Engineer: How does an antibody grip a surface where exposed hydrophobic side chains lie among charges and backbone groups that need polar partners? The target is a small nuclear ribonucleoprotein from Ordospora, possibly just one domain.

Target: MGRNAVPSLAKLLHTQVVIKMSNGVVLEGVILGYDAYMNAVLSDISEPEGMPFSVIVRGEFVESIVPVDKSE

Starting antibody Fv: VH: QVQLVQSGAEVKKPGASVKVSCKASGYTFLKYEMNWVRQAPGQGLEWIGWIIIDVGMIKYNEKFKGRVTMTRDTSISTAYMELSRLRSDDTAVYYCATLIFSGRERYEYWGQGTLVTVSS VL: DIQMTQSPSSLSASVGDRVTITCKASQNIDESLAWFQQKPGKAPKALIYSADDLLSGVPSRFSGSGSGTDFTLTISSLQPEDFATYYCQQYYEQEMTFGQGTKLEIK

The two are predicted to dock like this:
Amino acid sequence: MGRNAVPSLAKLLHTQVVIKMSNGVVLEGVILGYDAYMNAVLSDISEPEGMPFSVIVRGEFVESIVPVDKSE
Amino acid sequence: QVQLVQSGAEVKKPGASVKVSCKASGYTFLKYEMNWVRQAPGQGLEWIGWIIIDVGMIKYNEKFKGRVTMTRDTSISTAYMELSRLRSDDTAVYYCATLIFSGRERYEYWGQGTLVTVSS
Amino acid sequence: DIQMTQSPSSLSASVGDRVTITCKASQNIDESLAWFQQKPGKAPKALIYSADDLLSGVPSRFSGSGSGTDFTLTISSLQPEDFATYYCQQYYEQEMTFGQGTKLEIK
């Protein structure tokens, strides 16, 4: 497990983010909500193509979350 | 065009339940959440809860927990809010609302409101 | 539970005036604050998210500022259509809370 660089999900609510998973998968979408275990609902997914409308991202597998404005 | 069309006004007695519907059109219903907000006559706005349509994750305002149930029927793009054990101070206009994202743009849409009157 | 306190409760102003409405959170909410406008008999309309981000189609005379606990909505030159009730809303904890509202009336 790499360094935990996940910022507070409260600050990211309803923002477009890029999420890098520990397995190398990269997701881009909007965080709609989360639970006490840091599992987040990502929706409006622009990357990768062909995803379901929403996915649940388990916090324990997240390497980083970056707002889109900072992912340039 | 995005529209949220709510069910009509209701008159209820104390102790009854009410179920308000909110039919969505003009956008992909599954991609977003639905909020419910109420406003008692002459008073401010009070958030009731939200539901994330696709996954069914729900958050209720603690004030209403135990009396409110939010559901949806994705086959007809409709969200529901049911409030039970009604009291006279539940008299309010009930709104559904959604926040839609397009790139960095945010668009918020509200239903027309549903007046629920609870009287003895 | 985060409480939002608006001031003033009501305000009288003339067309062309600069109007400032404040909102105070009971705890730090960073920039997770929205402003809404509501006219009588209508649903609320969002003006600002993230404390200072104007929504598309909102006139530039509206602006927001603040971070942490103290927030301000400013209307730089009041227009006839701006007479309404204004609400702040925090969304930091996903349990959203509205302020009590500020009624802006024509003088």

Analyst: It has to match both kinds of chemistry across a site made of strands, loops and a little helix. Every structure and binding outcome here is a prediction, with no measurement behind it. H: and L: mark the antibody's heavy and light chains, numbered sequentially, and unprefixed residues are the target's. Each mutant is built on and compared with the reference, the best design so far.

Engineer: Is H:D54N+L:Y92F predicted to bind more strongly?

Analyst: Yes, it appears to, and it becomes the reference. In CDR-H2, H:Asp54 hydrogen-bonds to the backbone of Ser54, whereas neutral H:Asn54 only rests against that residue. In CDR-L3, L:Phe92 covers Ala10 as the tyrosine does, suggesting the hydroxyl is dispensable. H:Lys31 loses some packing against Asp44. These contacts don't explain the gain.

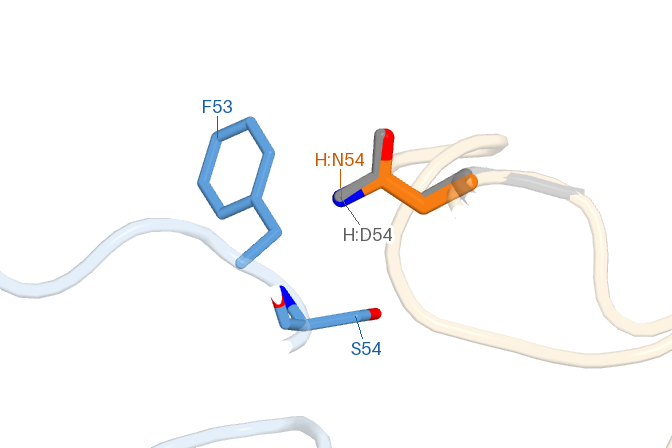
H:D54N beside Phe53 and Ser54, with the old side chain gray, the new one orange and target residues blue. Only one of the repeated predictions is pictured each time, with dashes for its possible hydrogen bonds; the description keeps to bonds found in a majority of the models.

Engineer: Quick sanity check on H:K31I+H:F101I+H:R106H: gain, loss, or wash?

Analyst: A large predicted loss, with no reliable binding mode. In the reference, H:Lys31 of CDR-H1 forms a salt bridge with Asp44. In CDR-H3, H:Phe101 lies against His14, Val30 and Leu32, and H:Arg106 hydrogen-bonds to the His14 backbone. The swaps remove a charge, a ring and a long donor, and any of those could matter.

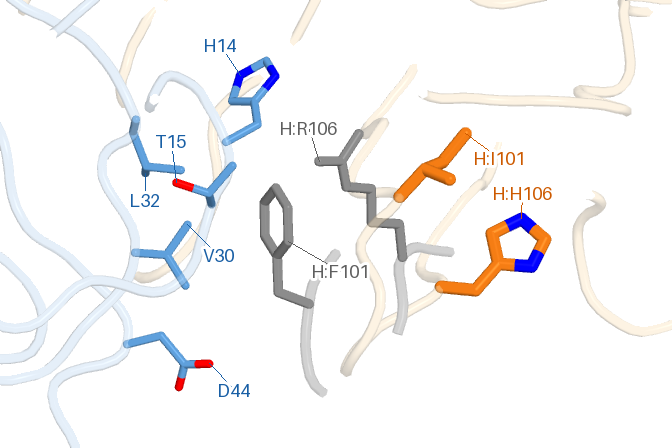
H:F101I and H:R106H laid onto the earlier design's pose, near His14, Val30 and Leu32.

Engineer: Good or bad for binding: H:T28V+H:I52Y?

Analyst: Very bad in the model, which cannot place the antibody with confidence. H:Thr28 touches Phe53, and H:Ile52 fits against Leu32 and Val41. Valine is close to threonine in size, so I suspect the bulky tyrosine crowds that hydrophobic patch, though neither swap is isolated.

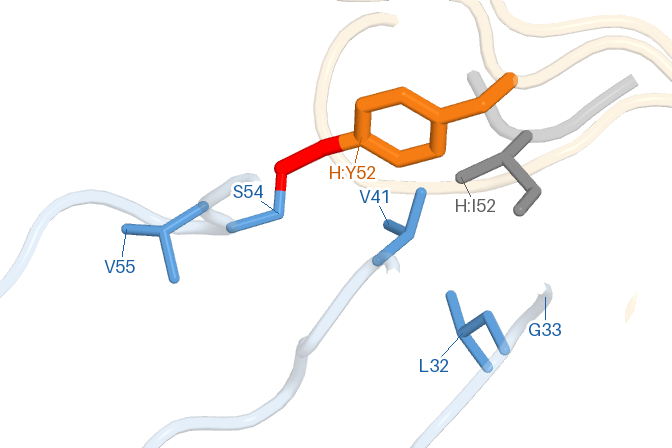
H:I52Y with Leu32, Gly33 and Val41.

Engineer: Is H:K31A+H:V55I+H:G103R harmful or helpful?

Analyst: Harmful, the prediction says. H:Ala31 keeps the backbone hydrogen bond to Ser43 but gives up the Asp44 salt bridge and the Phe53 contact. H:Ile55 keeps Val41 and loses Ile56. H:Gly103 grazes Gln16, while its replacement finds no lasting partner. H:Arg104 gains a salt bridge to Glu28, but H:Met57 leaves Tyr34 and H:Phe101 leaves Leu32, so thinner packing may contribute.

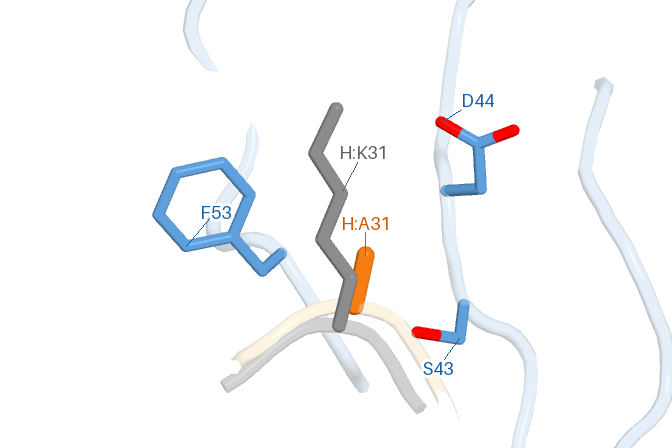
H:K31A with Ser43, Asp44 and Phe53.

Engineer: If we make H:L99K+H:G103R, do we lose affinity?

Analyst: Yes, predicted affinity falls. This time H:Arg103 forms salt bridges with Glu28 and Glu72, and H:Asn54 and H:Arg104 gain hydrogen bonds. But H:Lys99 puts a charge where leucine meets His14, and H:Phe101 loses Val30 and Leu32. Exposed salt bridges compete with water and may not repay lost hydrophobic contact.

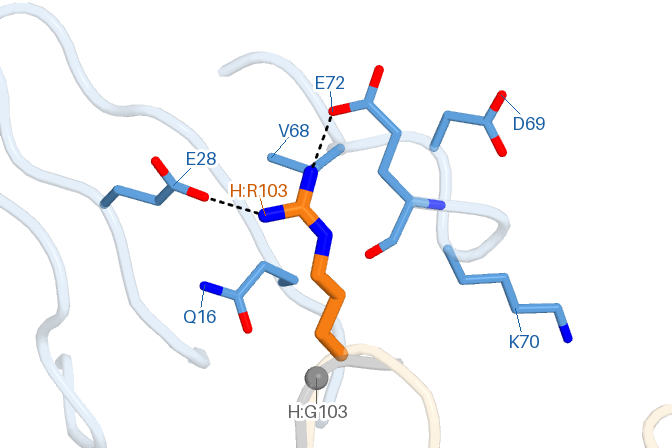
H:G103R with Gln16, Glu28 and Glu72.

Engineer: Against the reference, does H:Y32F+H:R106H+L:D30E improve binding?

Analyst: No, predicted binding declines sharply, and the pose is uncertain. H:Tyr32 sits at the fringe of Leu32 and Asp44, and CDR-L1's L:Asp30 touches Lys11. The swaps remove the former's hydroxyl and lengthen the latter. Histidine at H:106 may be too short to reach the His14 backbone, but both mutants carrying it have other changes.

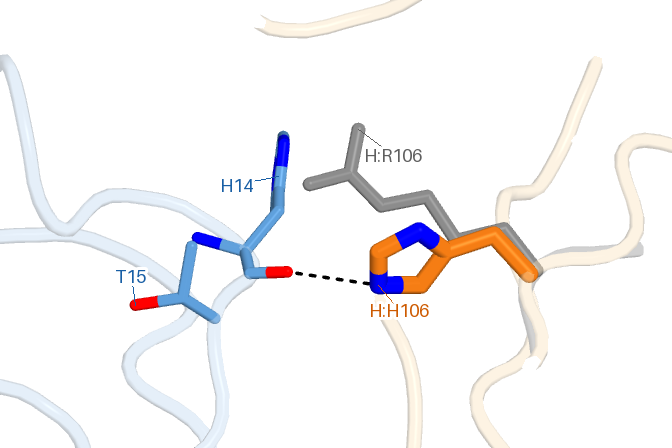
H:R106H beside His14 and Thr15.

Engineer: Is H:T28S+H:Y32H+L:S32D predicted to bind more strongly?

Analyst: No, it appears far weaker, with no trustworthy complex. Serine removes a methyl beside Phe53, histidine shortens the ring near Asp44, and aspartate adds charge where L:Ser32 skims Ala10. Such light contacts don't readily explain so large a drop.

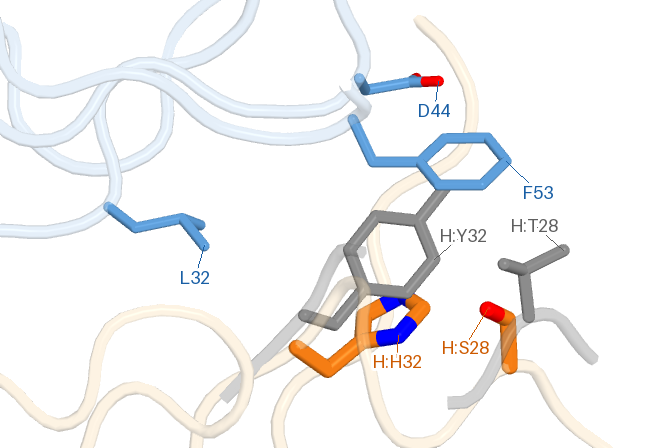
H:Y32H and H:T28S with Leu32, Asp44 and Phe53.

Engineer: H:F101P+H:R104D+L:Y91F: gain, loss, or wash?

Analyst: A heavy computed loss, without a dependable pose. Proline removes the aromatic ring from His14, Val30 and Leu32 and constrains the CDR-H3 backbone. Aspartate shortens H:Arg104, which touches Lys70, and reverses its charge. L:Tyr91, only just reaching Leu13, loses its hydroxyl. The CDR-H3 swaps look more disruptive, though that is inference.

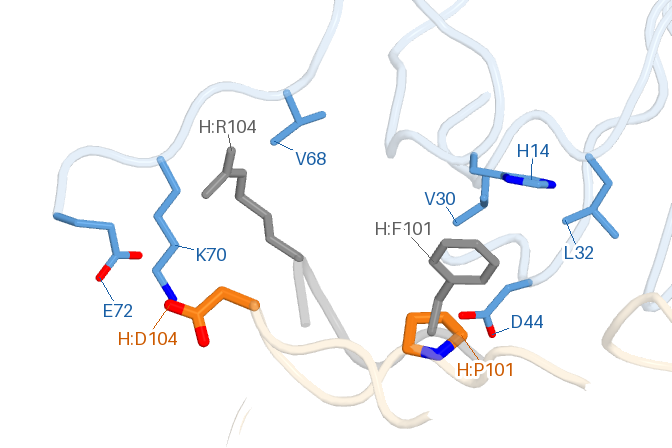
H:F101P and H:R104D laid onto the earlier design's pose, near His14, Val30, Leu32 and Lys70.

Engineer: Good or bad for binding: H:E33S+H:M57W+H:I100V?

Analyst: Good, by prediction, and all three swaps enter the reference. H:Met57 touches Tyr34 and Val41, while H:Trp57 also spreads over Gly33, Asp35 and Ile56. H:Ser33 gives up glutamate's hydrogen bond to His14 and just brushes Leu32. H:100 has no persistent contact either way, and H:Phe101 loses Leu32. The broad indole covering a largely hydrophobic surface is a plausible cause, but it isn't tested alone.

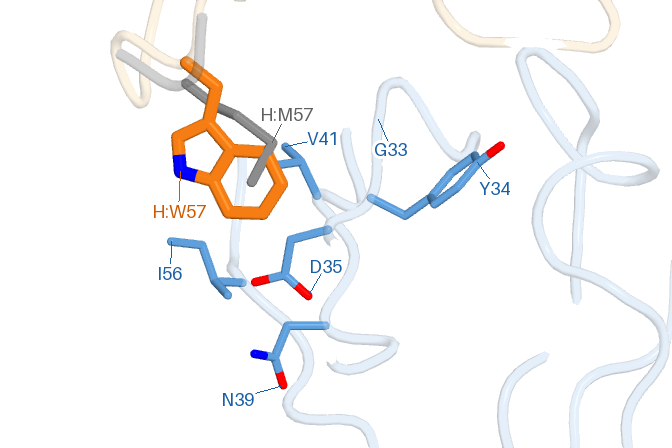
H:M57W with Gly33, Tyr34, Asp35, Val41 and Ile56.

Engineer: Is H:T28M+L:L33V harmful or helpful?

Analyst: Neither, in the model, so the reference stands. H:Met28 meets Phe53 just as threonine does, and the longer side chain finds no new partner. L:33 has no regular contact with the target as leucine or valine.

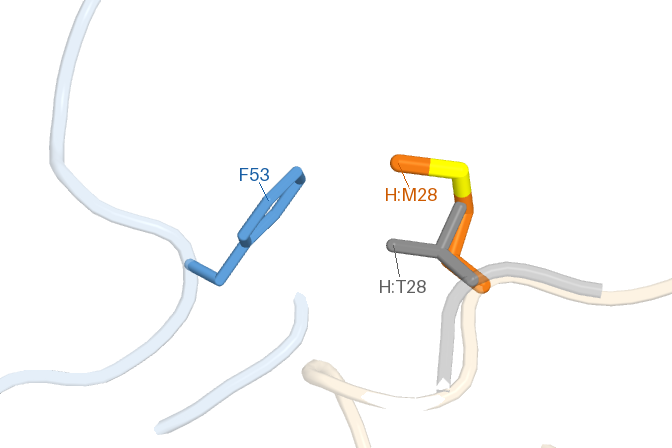
H:T28M beside Phe53.

Engineer: If we make H:V55M+L:Q94Y, do we lose affinity?

Analyst: Yes, predicted affinity falls steeply, and no convincing pose emerges. H:Val55 fits against Val41 and Ile56. L:Gln94 lies along Leu13, Gly33 and Tyr34 and hydrogen-bonds to the Tyr34 backbone. Tyrosine may be unable to mimic that slim amide, or methionine may be too long for the valine's space.

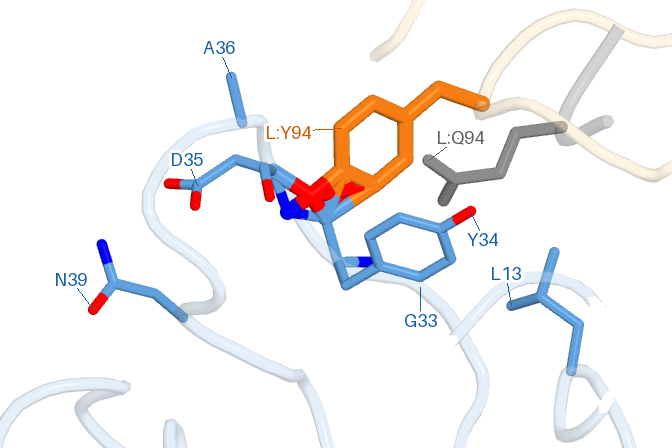
L:Q94Y with Leu13, Gly33 and Tyr34.

Engineer: Does H:I52A+H:R104D improve on the reference's binding?

Analyst: No, computed binding declines greatly, leaving the placement unresolved. Alanine removes most of the side chain covering Leu32 and Val41. H:Arg104 now lies against Val68 and Lys70 and hydrogen-bonds to the backbone of Asp69 and Lys70. Aspartate cannot donate side-chain hydrogen bonds as arginine does. Either change could be responsible.

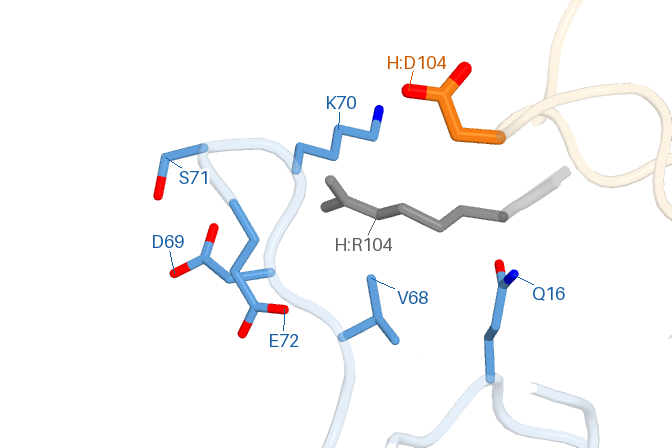
H:R104D with Val68, Asp69 and Lys70.

Engineer: Is H:F101I+L:Y91V+L:Q94V predicted to bind more strongly?

Analyst: No, it appears much weaker, and its pose is in doubt. Branched aliphatic side chains replace the H:Phe101 ring against His14 and Val30, the L:Tyr91 ring near Leu13 and His14, and the L:Gln94 amide at Tyr34. Hydrophobicity alone probably cannot stand in for their shapes and hydrogen bonding.

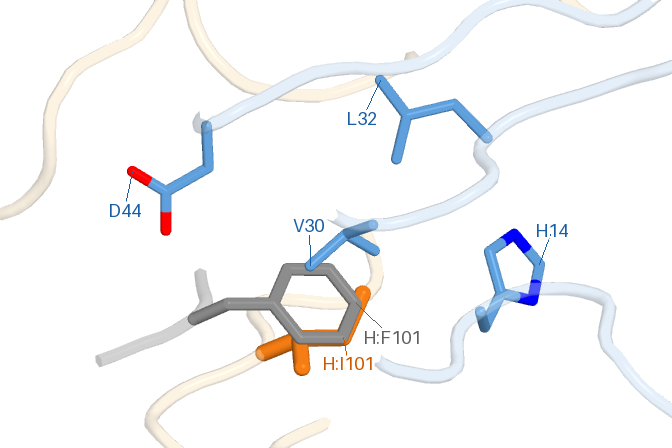
H:F101I with His14, Val30 and Leu32.

Engineer: Gain, loss, or wash for H:F101L+L:D30E?

Analyst: A large loss in the prediction, with no settled binding mode. Leucine stays hydrophobic but lacks a flat face for His14 and Val30. Glutamate keeps the charge beside Lys11 but extends it. Each swap at H:101 so far accompanies a steep drop, which suggests the ring matters, though L:D30E also features in an earlier one.

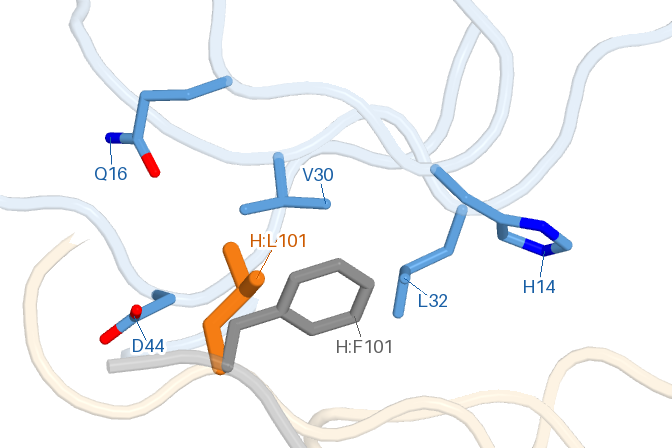
H:F101L with His14, Gln16 and Val30.

Engineer: Good or bad for binding: H:N54S+H:R104I?

Analyst: Very bad, as modelled. H:Ser54 gains a hydrogen bond to the target's Ser54. H:Ile104 abandons Val68, Asp69 and Lys70 for Gln16, which it touches and hydrogen-bonds through its own backbone. H:Tyr32 loses its hydrogen bond and packing with Asp44, and H:Leu99 leaves His14. Losing arginine's hold on the target loop may shift the wider interface.

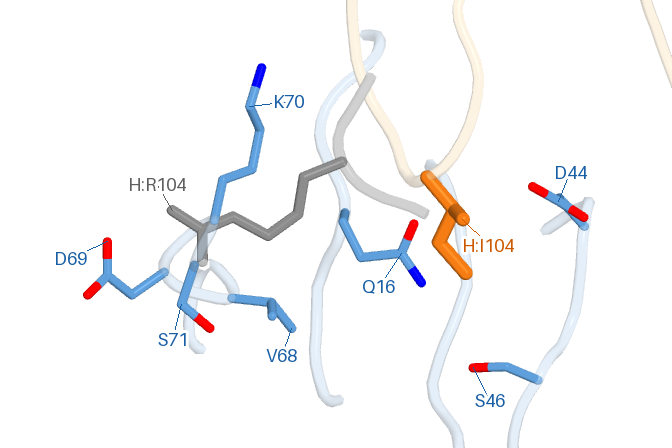
H:R104I with Gln16, Val68, Asp69 and Lys70.

Engineer: Is H:S33A+L:S32H harmful or helpful?

Analyst: Harmful, going by the prediction. H:Ala33 grazes Leu32 as serine does. Where L:Ser32 skims Ala10, L:His32 leans on Lys11 and hydrogen-bonds to its backbone. The contacts don't account for the decline, so an added hydrogen bond is no guarantee of a better design.

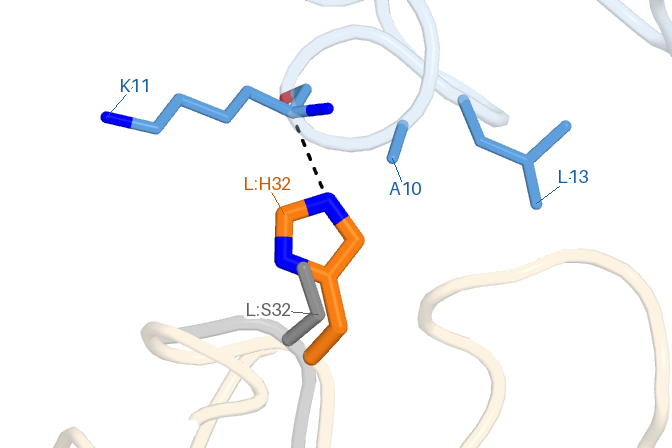
L:S32H with Ala10, Lys11 and Leu13.

Engineer: If we make H:T28M+L:L33V+L:M96Y, do we lose affinity?

Analyst: No, we gain predicted affinity, and this becomes the reference. H:Met28 still meets Phe53, and L:Val33 stays clear of the target. In CDR-L3, L:Met96 hardly reaches His14, whereas L:Tyr96 hydrogen-bonds to it, though L:Gln94 loses Leu13. The first two swaps together are a wash, so the gain points to L:M96Y in this background. Its hydroxyl plausibly supplies the partner His14 loses with H:E33S.

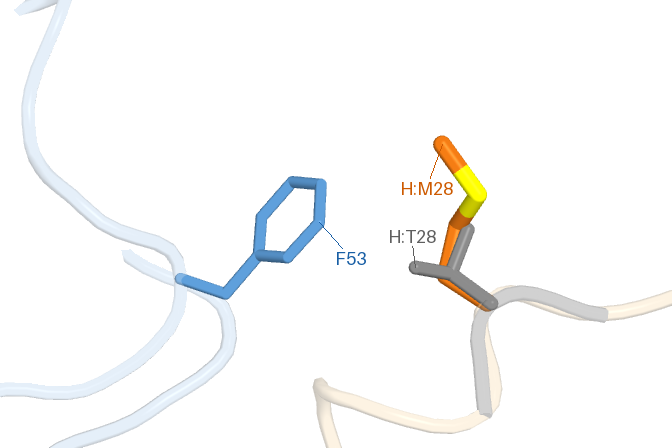
H:T28M beside Phe53.

Engineer: Which design is best overall?

Analyst: That one, which carries H:T28M+H:E33S+H:D54N+H:M57W+H:I100V+L:L33V+L:Y92F+L:M96Y. It is predicted to bind far better than the start, with moderate confidence in the interface.

Final design: VH: QVQLVQSGAEVKKPGASVKVSCKASGYMFLKYSMNWVRQAPGQGLEWIGWIIINVGWIKYNEKFKGRVTMTRDTSISTAYMELSRLRSDDTAVYYCATLVFSGRERYEYWGQGTLVTVSS VL: DIQMTQSPSSLSASVGDRVTITCKASQNIDESVAWFQQKPGKAPKALIYSADDLLSGVPSRFSGSGSGTDFTLTISSLQPEDFATYYCQQYFEQEYTFGQGTKLEIK

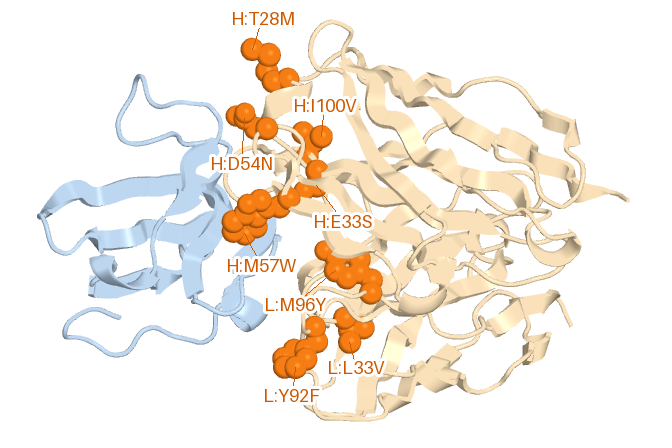
The whole final complex, with the target pale blue, the binder pale orange and side chains that differ from the start as orange spheres.

Engineer: So what does this target want from a binder?

Analyst: The predictions favor hydrophobic cover on the strands: isoleucine at H:52 for Leu32 and Val41, compact valine at H:55, and broad tryptophan at H:57 for Tyr34, Val41 and Ile56. Around His14 they favor H:Leu99 and an aromatic H:Phe101, with hydrogen bonds from L:Tyr96 to the histidine and H:Arg106 to its backbone.

Elsewhere, the favored design pairs H:Lys31 and H:Tyr32 with Asp44, L:Gln94 with the Tyr34 backbone, and H:Arg104 with the loop from Val68 to Lys70. Acidic L:Glu31 and L:Asp53 meet Lys11 and Lys70. Phe53, also covered by H:Leu30, accepts threonine or methionine at H:28.

The predictions argue against resizing H:Ile52, removing the H:Phe101 ring, replacing L:Gln94 or the arginines at H:104 and H:106, and trading hydrophobic packing for exposed salt bridges. Those warnings come from combined swaps, so each position's share remains an inference.